# Designing a nanobody against a DUF1858 domain-containing protein

The surface covered by this nanobody was a mostly helical patch on a DUF1858 domain-containing protein from Carnobacteriaceae, where methionines and phenylalanines lay among lysines and uncharged polar residues. All structures and binding outcomes described here were computed, not measured.

Target sequence: MKEISLNDTVYDTVSKHPEVREVIVGLGFSPLRDDKMLQTAGRMMTLGKAAKQFGISYETIVTTMQNNGFQVKEKHL

Starting nanobody: EVQLVESGGGLVQAGESLRLSCAASGSIAWFLLVGWYRQPPGKQREGVAAIDINDDIKYAESVKGRFAISKANAKNTVYLQMNSLRPEDTAVYYCKVTYADDDYWGQGTQVTVSS

Modelled complex:
Amino acid sequence: MKEISLNDTVYDTVSKHPEVREVIVGLGFSPLRDDKMLQTAGRMMTLGKAAKQFGISYETIVTTMQNNGFQVKEKHL
Amino acid sequence: EVQLVESGGGLVQAGESLRLSCAASGSIAWFLLVGWYRQPPGKQREGVAAIDINDDIKYAESVKGRFAISKANAKNTVYLQMNSLRPEDTAVYYCKVTYADDDYWGQGTQVTVSS
């Protein structure tokens, strides 16, 4: 099972694991489907900060990532 | 394509307050930068206040302590609270956003402060 960190930027996470892009778009981060958004906003926000800012719980992130073959490194946001 | 509509301008006396609003057609939570600029009569447009996607805020020195920028993500609206207004604050005030790598501007709202 692959691993991601909530402390990495969204851009770095998708760069390491391109398939994560559609997973996070499905979580509600639909603007990140746009390459320009990934390269701008995605470089400024960590996945953990984005989740907090958009009201997505730690449990929802972990469950979604696990269903898609990813372990989350952190135990909380 | 982002559309912005400013409101809340008007004529006030020195020392009074005004609150400007900027309603956006997109989700403001995804704007890289949201800000207020102003153009005083016969002068160049100048930055007043800005808030970035991480909620970090900057102000022009001339308005620090008197003006406050905020955003209400649920309303897709950015505000500029202007307190202790002075005649030199007279200007057309513009809302500006950066989305992706593009800048978008509103059409502006007039603020006039009489002594």

Residues are numbered sequentially along each chain, not by an antibody scheme. Mutations always refer to the binder. Each design was built on, and compared with, the current lead, initially the starting nanobody. Its mutations were kept only if it replaced that lead.

## 1. I53T+A100I

In the binder's CDR2, I53 packed against target A41, M44 and M45, and its backbone hydrogen-bonded to target Q53. In CDR3, A100 only grazed target K36, M37 and T40.

For predicted binding, I53T+A100I was strongly detrimental, and no reliable pose emerged. Threonine may have been too small and polar for the methionine patch, although the added bulk at position 100 could also have contributed.

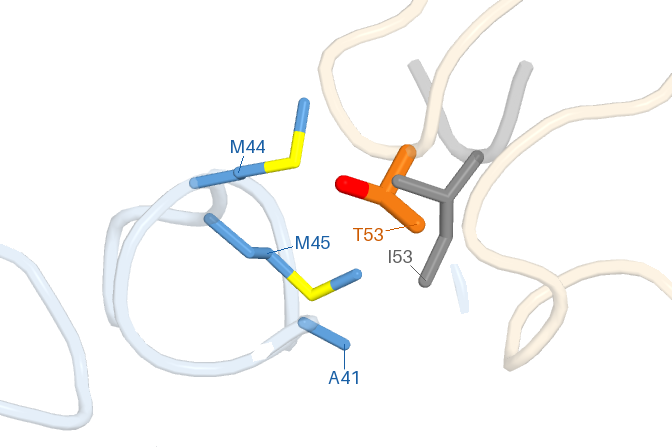
I53T beside target A41, M44 and M45, with the old side chain gray, the new one orange and target residues blue. In every panel, a dashed line is a polar contact in that particular model; the text goes by what most predictions agree on, which may be fewer bonds.

## 2. W30I+Y99I+D101L

Binder W30, in CDR1, lay against target F29, P31, L32, M37 and F54. In CDR3, Y99 contacted target M37, and D101 formed a salt bridge with target K36.

The predicted verdict on this variant was an impaired binder. It could not be placed with confidence. Isoleucine probably could not cover the broad hydrophobic surface beneath tryptophan, but the three mutations were not separated.

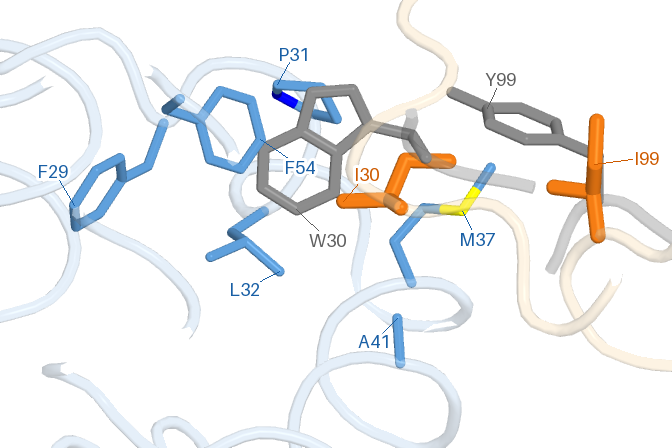
W30I and Y99I with target F29, P31, L32, M37, A41 and F54.

## 3. A29V+D101Y

Binder A29, in CDR1, rested on target F54, while D101 paired with target K36.

With A29V+D101Y, the modelled hold on the target tightened, and this design became the current lead. V29 reached target Q53 as well as F54, and Y101 packed against target K36 and T40. Binder L32 shifted from target M44 to A41, and the CDR2 hydrogen bonds to target Q53 and M44 disappeared. An aromatic ring can lie along the hydrocarbon stem of lysine, so added packing at one or both positions apparently outweighed these losses and that of the salt bridge.

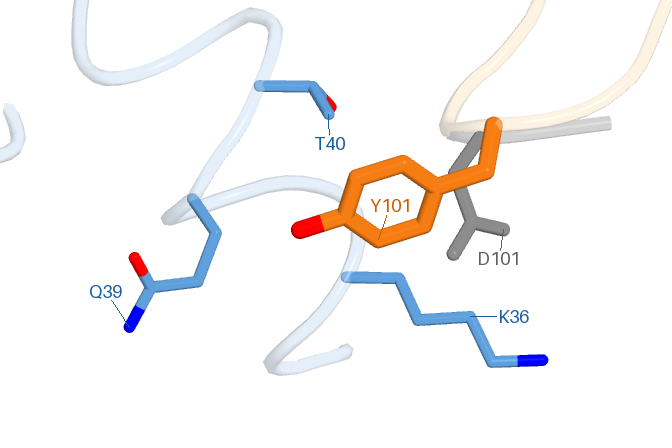
D101Y with target K36, Q39 and T40.

## 4. I53V+Y101T

Binder I53 covered target A41, M44 and M45, and Y101 lay on target K36 and T40.

Compared with the current lead, I53V+Y101T was predicted to reduce affinity. V53 kept the methionines but lost target A41, as did binder L32, and T101 scarcely reached its neighbors. Both shorter side chains probably left surface uncovered, which a new contact between binder A100 and target M37 and a restored hydrogen bond to target M44 did not offset.

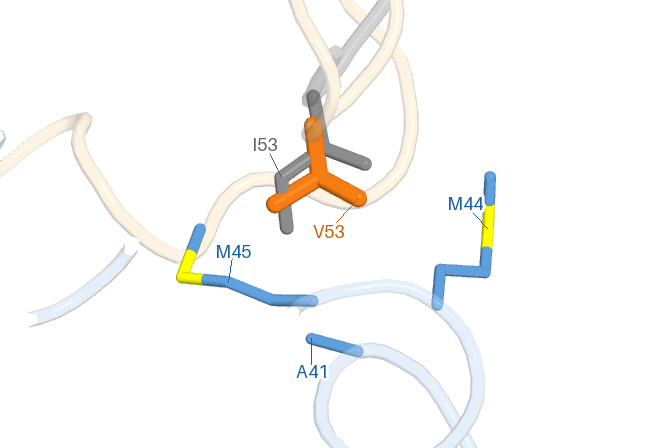
I53V with target A41, M44 and M45.

## 5. W30Y+L32I+A100I

Binder W30 spanned target F29, P31, L32, M37, A41, M45 and F54. The binder's own L32, also in CDR1, contacted target T40 and A41, while A100 brushed target K36, M37 and T40.

In the modelled complex, this combination was an affinity-reducing change. I32 added target M44, I100 packed on target K36 and M37, and the CDR2 hydrogen bonds returned. However, Y30 lost target F29, L32 and A41, and V29 left target Q53. The smaller ring at position 30 plausibly cost more than was gained elsewhere.

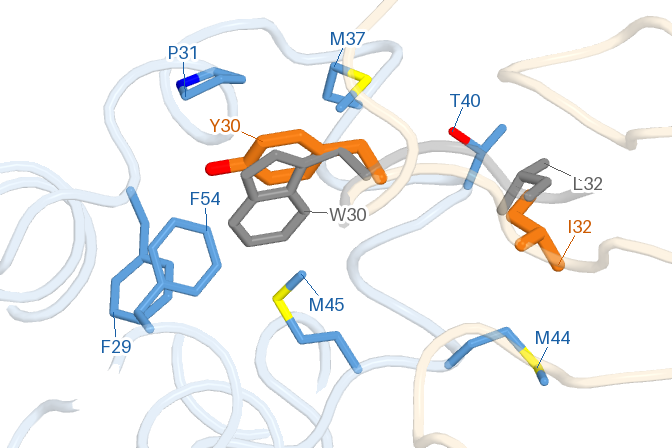
W30Y and L32I with target F29, P31, M37, T40, M44, M45 and F54.

## 6. V29H+N54Y

Binder V29 packed against target Q53 and F54. In CDR2, N54 made only glancing contact with target M44 and K49.

As far as predicted binding went, V29H+N54Y was detrimental. H29 retained only target F54, while Y54 settled on target M44 and M45, and W30 gained target V10 and G42. Polar histidine may have suited its site less well than valine, but with so much new packing the contacts did not clearly explain the result.

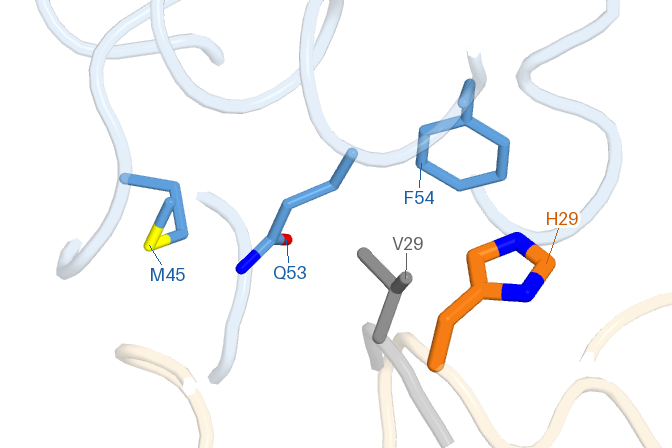
V29H with target M45, Q53 and F54.

## 7. V29P+Y99L+Y101F

Binder V29 contacted target Q53 and F54, Y99 contacted target M37, and Y101 contacted target K36 and T40.

This variant was judged an impaired binder in the prediction. L99 and F101 kept their predecessors' partners, and N54 regained its hydrogen bond to the backbone of target M44, but P29 lost target Q53. Proline's short, rigid ring may have fitted CDR1 poorly, though a cost from removing either tyrosine could not be excluded.

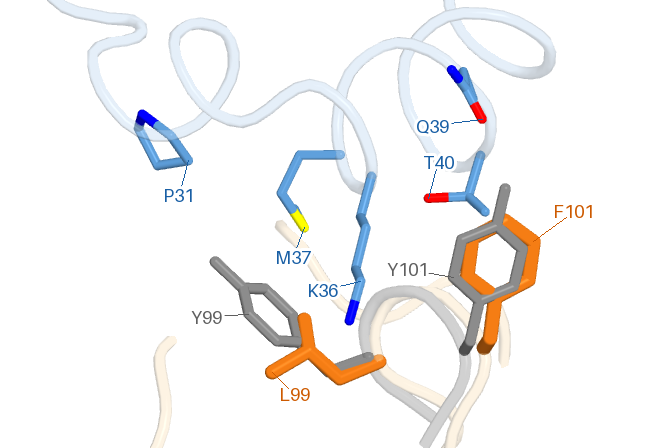
Y101F and Y99L with target P31, K36, M37, Q39 and T40.

## 8. L32A+Y99F+Y101D

Binder L32 sat on target T40 and A41, Y99 on target M37, and Y101 on target K36 and T40.

With these mutations, the predicted hold loosened sharply, and no dependable pose was found. Restoring the original aspartate gave up the ring at position 101, while alanine shortened position 32. Together they probably removed too much packing around target T40.

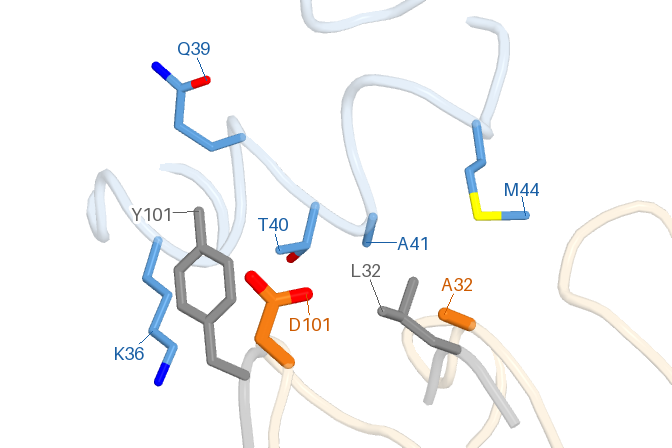
Y101D and L32A with target K36, Q39, T40, A41 and M44.

## 9. S27L+I53S

Binder S27, in CDR1, just brushed target F54, whereas I53 packed against target A41, M44 and M45.

S27L+I53S was predicted to reduce affinity greatly relative to the current lead, and its placement was uncertain. As with threonine earlier, a small hydroxyl-bearing residue at position 53 likely matched the nonpolar patch poorly. The effect of S27L alone remained unknown.

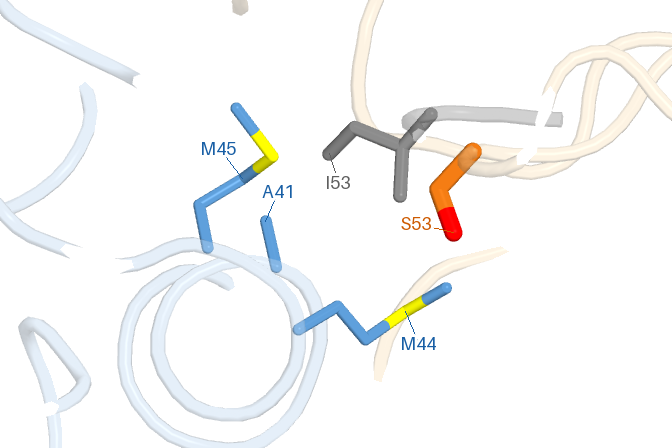
I53S with target A41, M44 and M45.

## 10. V29I+N54S+Y99I

Binder V29 lay against target Q53 and F54, N54 skimmed target M44 and K49, and Y99 touched target M37.

For the modelled complex, this was a strongly affinity-enhancing change, and the design became the current lead, retaining Y101. Each new residue kept the same partners. Elsewhere, target K49 gained a salt bridge with binder D55 and a hydrogen bond with the backbone of I53, while W30 left target M37 and F54. The mutations may have reseated the loops so that CDR2 could engage the lysine, though none could be credited alone. Y99I, also present in design 2, was evidently tolerated in this setting.

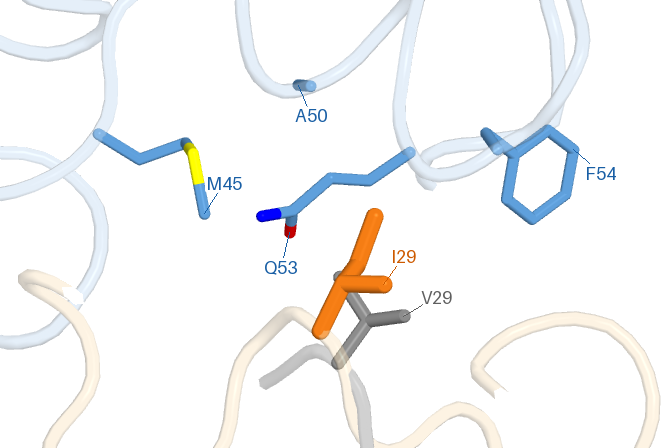
V29I with target M45, A50, Q53 and F54.

## 11. S27R+Y101I

Binder S27 lay at the fringe of target F54, and Y101 covered target K36 and T40.

For predicted binding, S27R+Y101I was highly detrimental. R27 remained peripheral, and I101 held only target K36. W30 exchanged target A41 and A50 for M37 and F54, and binder N73 hydrogen-bonded to target Q53. Isoleucine probably could not bridge the surface that the flat ring had covered.

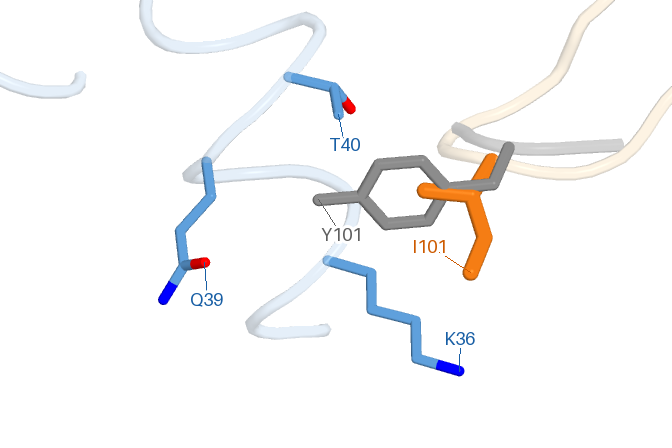
Y101I with target K36, Q39 and T40.

## 12. S27A+S54G

Both binder serines made only light contact, S27 with target F54 and S54 with target M44 and K49.

The computed verdict on S27A+S54G was a severely impaired binder. A27 had no steady contact, and G54 took over the backbone hydrogen bond to target K49 from I53, which bonded to target Q53 instead. I29 lost target Q53, and W30 traded target F29 for F54. Glycine's flexibility may have unsettled the loops, suggesting that residues with little contact can still shape an interface.

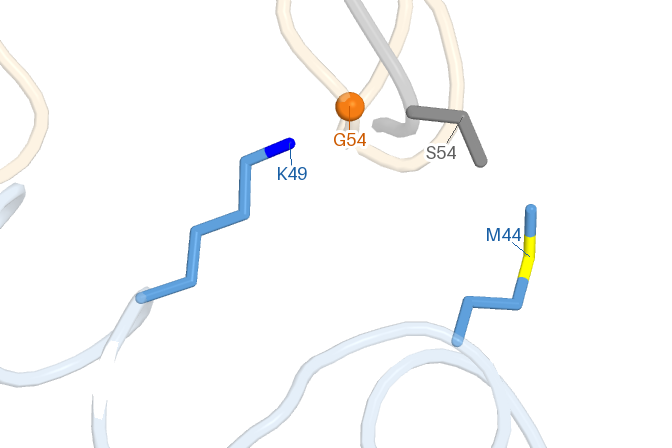
S54G with target M44 and K49.

## 13. D55Y+Y101I

Binder D55, in CDR2, formed the salt bridge with target K49, and Y101 packed on target K36 and T40.

With D55Y+Y101I, the predicted hold loosened markedly. Y55 only grazed target Q53, the I53 backbone released target K49, and I101 again missed target T40. Binder W30 and A100 gained target M37, but this apparently could not replace the charge pair and the ring.

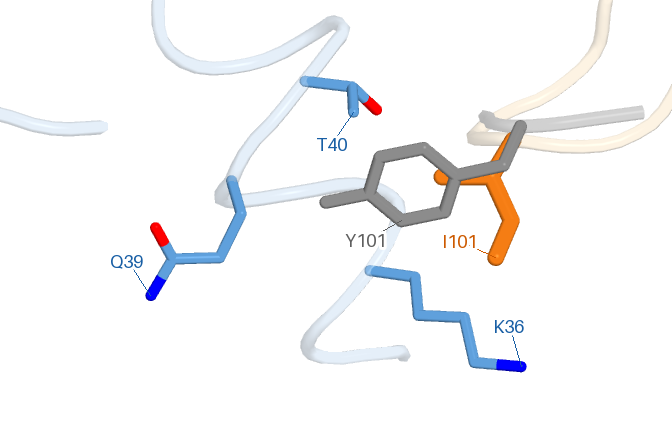
Y101I with target K36, Q39 and T40.

## 14. I53L+D55L+A100S

Binder I53 packed on target A41, M44 and M45, and its backbone joined D55 in holding target K49. A100 now rested against target K36.

Against the current lead, these mutations were predicted to reduce affinity greatly. L53 preserved the packing, but its backbone bond moved to target Q53, where L55 also settled. S100 barely reached target K36, M37 and T40. Leucine cannot pair with a charge, so losing target K49 was a likely cause, perhaps compounded by weaker CDR3 packing.

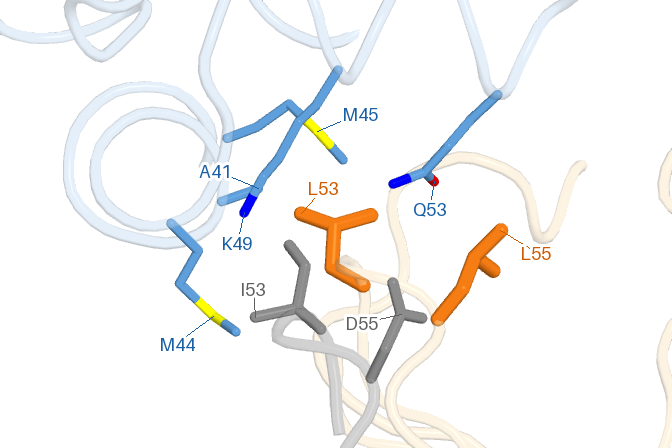
I53L and D55L with target A41, M44, M45, K49 and Q53.

## 15. I29L+Y101I

Binder I29 contacted target Q53 and F54, and Y101 contacted target K36 and T40.

In the modelled complex, I29L+Y101I was a strongly affinity-reducing change. L29 merely brushed target P31, M37 and F54, and I101 only skimmed target T40. W30 gained target V10, G42 and F54, while CDR2 lost its hold on target K49. The binder seemed to have shifted, perhaps because leucine branches differently, although the other designs with Y101I had also fared poorly.

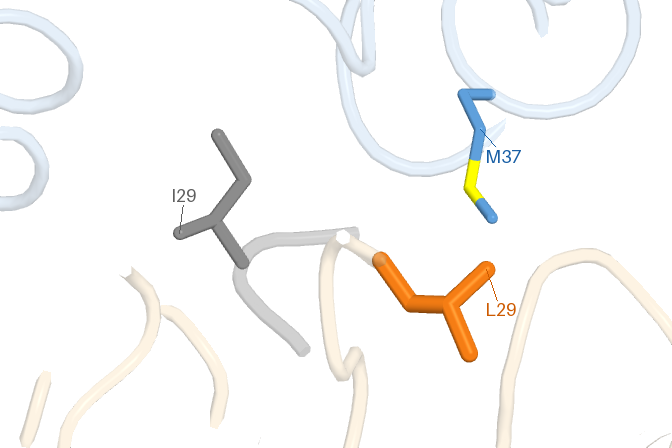
I29L near target M37, with the old binder laid onto the new pose.

## 16. I29A+L32S+Y101G

Binder I29 packed on target Q53 and F54, L32 on target T40 and A41, and Y101 on target K36 and T40.

As far as predicted binding went, this combination was strongly detrimental, and it yielded no trustworthy pose. Every replacement was much smaller, which probably stripped packing from CDR1 and CDR3 at once.

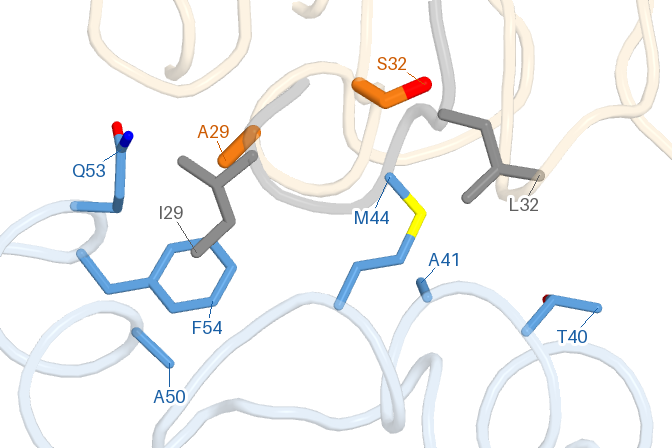
I29A and L32S with target T40, A41, M44, A50, Q53 and F54.

## 17. S27T+S54A+Y101R

Binder S27 lightly touched target F54, and S54 lightly touched target M44 and K49. Y101 lay against target K36 and T40.

The predicted verdict was a much impaired binder, with no well-defined pose. Arginine replaced the ring with a positive charge that target K36 may have repelled, although the serine mutations could have shared the blame.

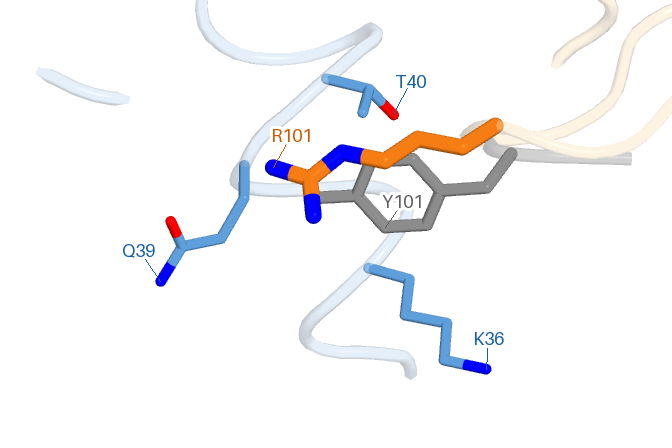
Y101R with target K36, Q39 and T40.

## What this target wants from a binder

Design 10 was the best overall, differing from the start by A29I+N54S+Y99I+D101Y. It had a confidently modelled interface and was predicted to bind far better than the starting nanobody.

Final sequence: EVQLVESGGGLVQAGESLRLSCAASGSIIWFLLVGWYRQPPGKQREGVAAIDISDDIKYAESVKGRFAISKANAKNTVYLQMNSLRPEDTAVYYCKVTIAYDDYWGQGTQVTVSS

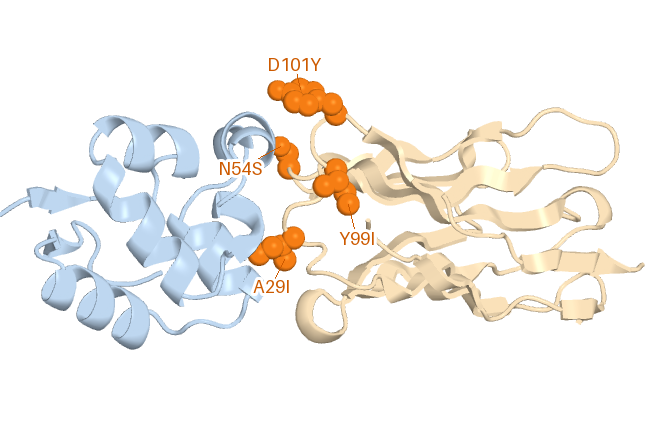
The whole final complex, with the target pale blue, the binder pale orange and side chains that differ from the start shown as orange spheres.

Because mutations always came in groups, preferences at single positions remained inferences. In CDR1, the predictions favored a β-branched hydrophobic residue at position 29, best of all isoleucine, against target Q53 and F54. They also favored tryptophan at 30, spread over target F29, P31, L32, A41, M45 and A50, and leucine at 32 on target T40 and A41.

In CDR2, they favored isoleucine at 53 on target A41, M44 and M45, serine at 54, and aspartate at 55 to pair with target K49. In CDR3, they favored isoleucine at 99 on target M37, alanine at 100 beside target K36, and tyrosine at 101 across target K36 and T40. The two target lysines thus seemed to call for different partners: a negative charge for K49 and an aromatic ring for K36.

The predictions argued against shrinking the side chains at binder positions 29, 30, 32, 53 and 101, placing a polar residue at 53, removing the charge at 55, or putting a charge at 101. They also gave no support to changing S27, despite its slight contact with the target.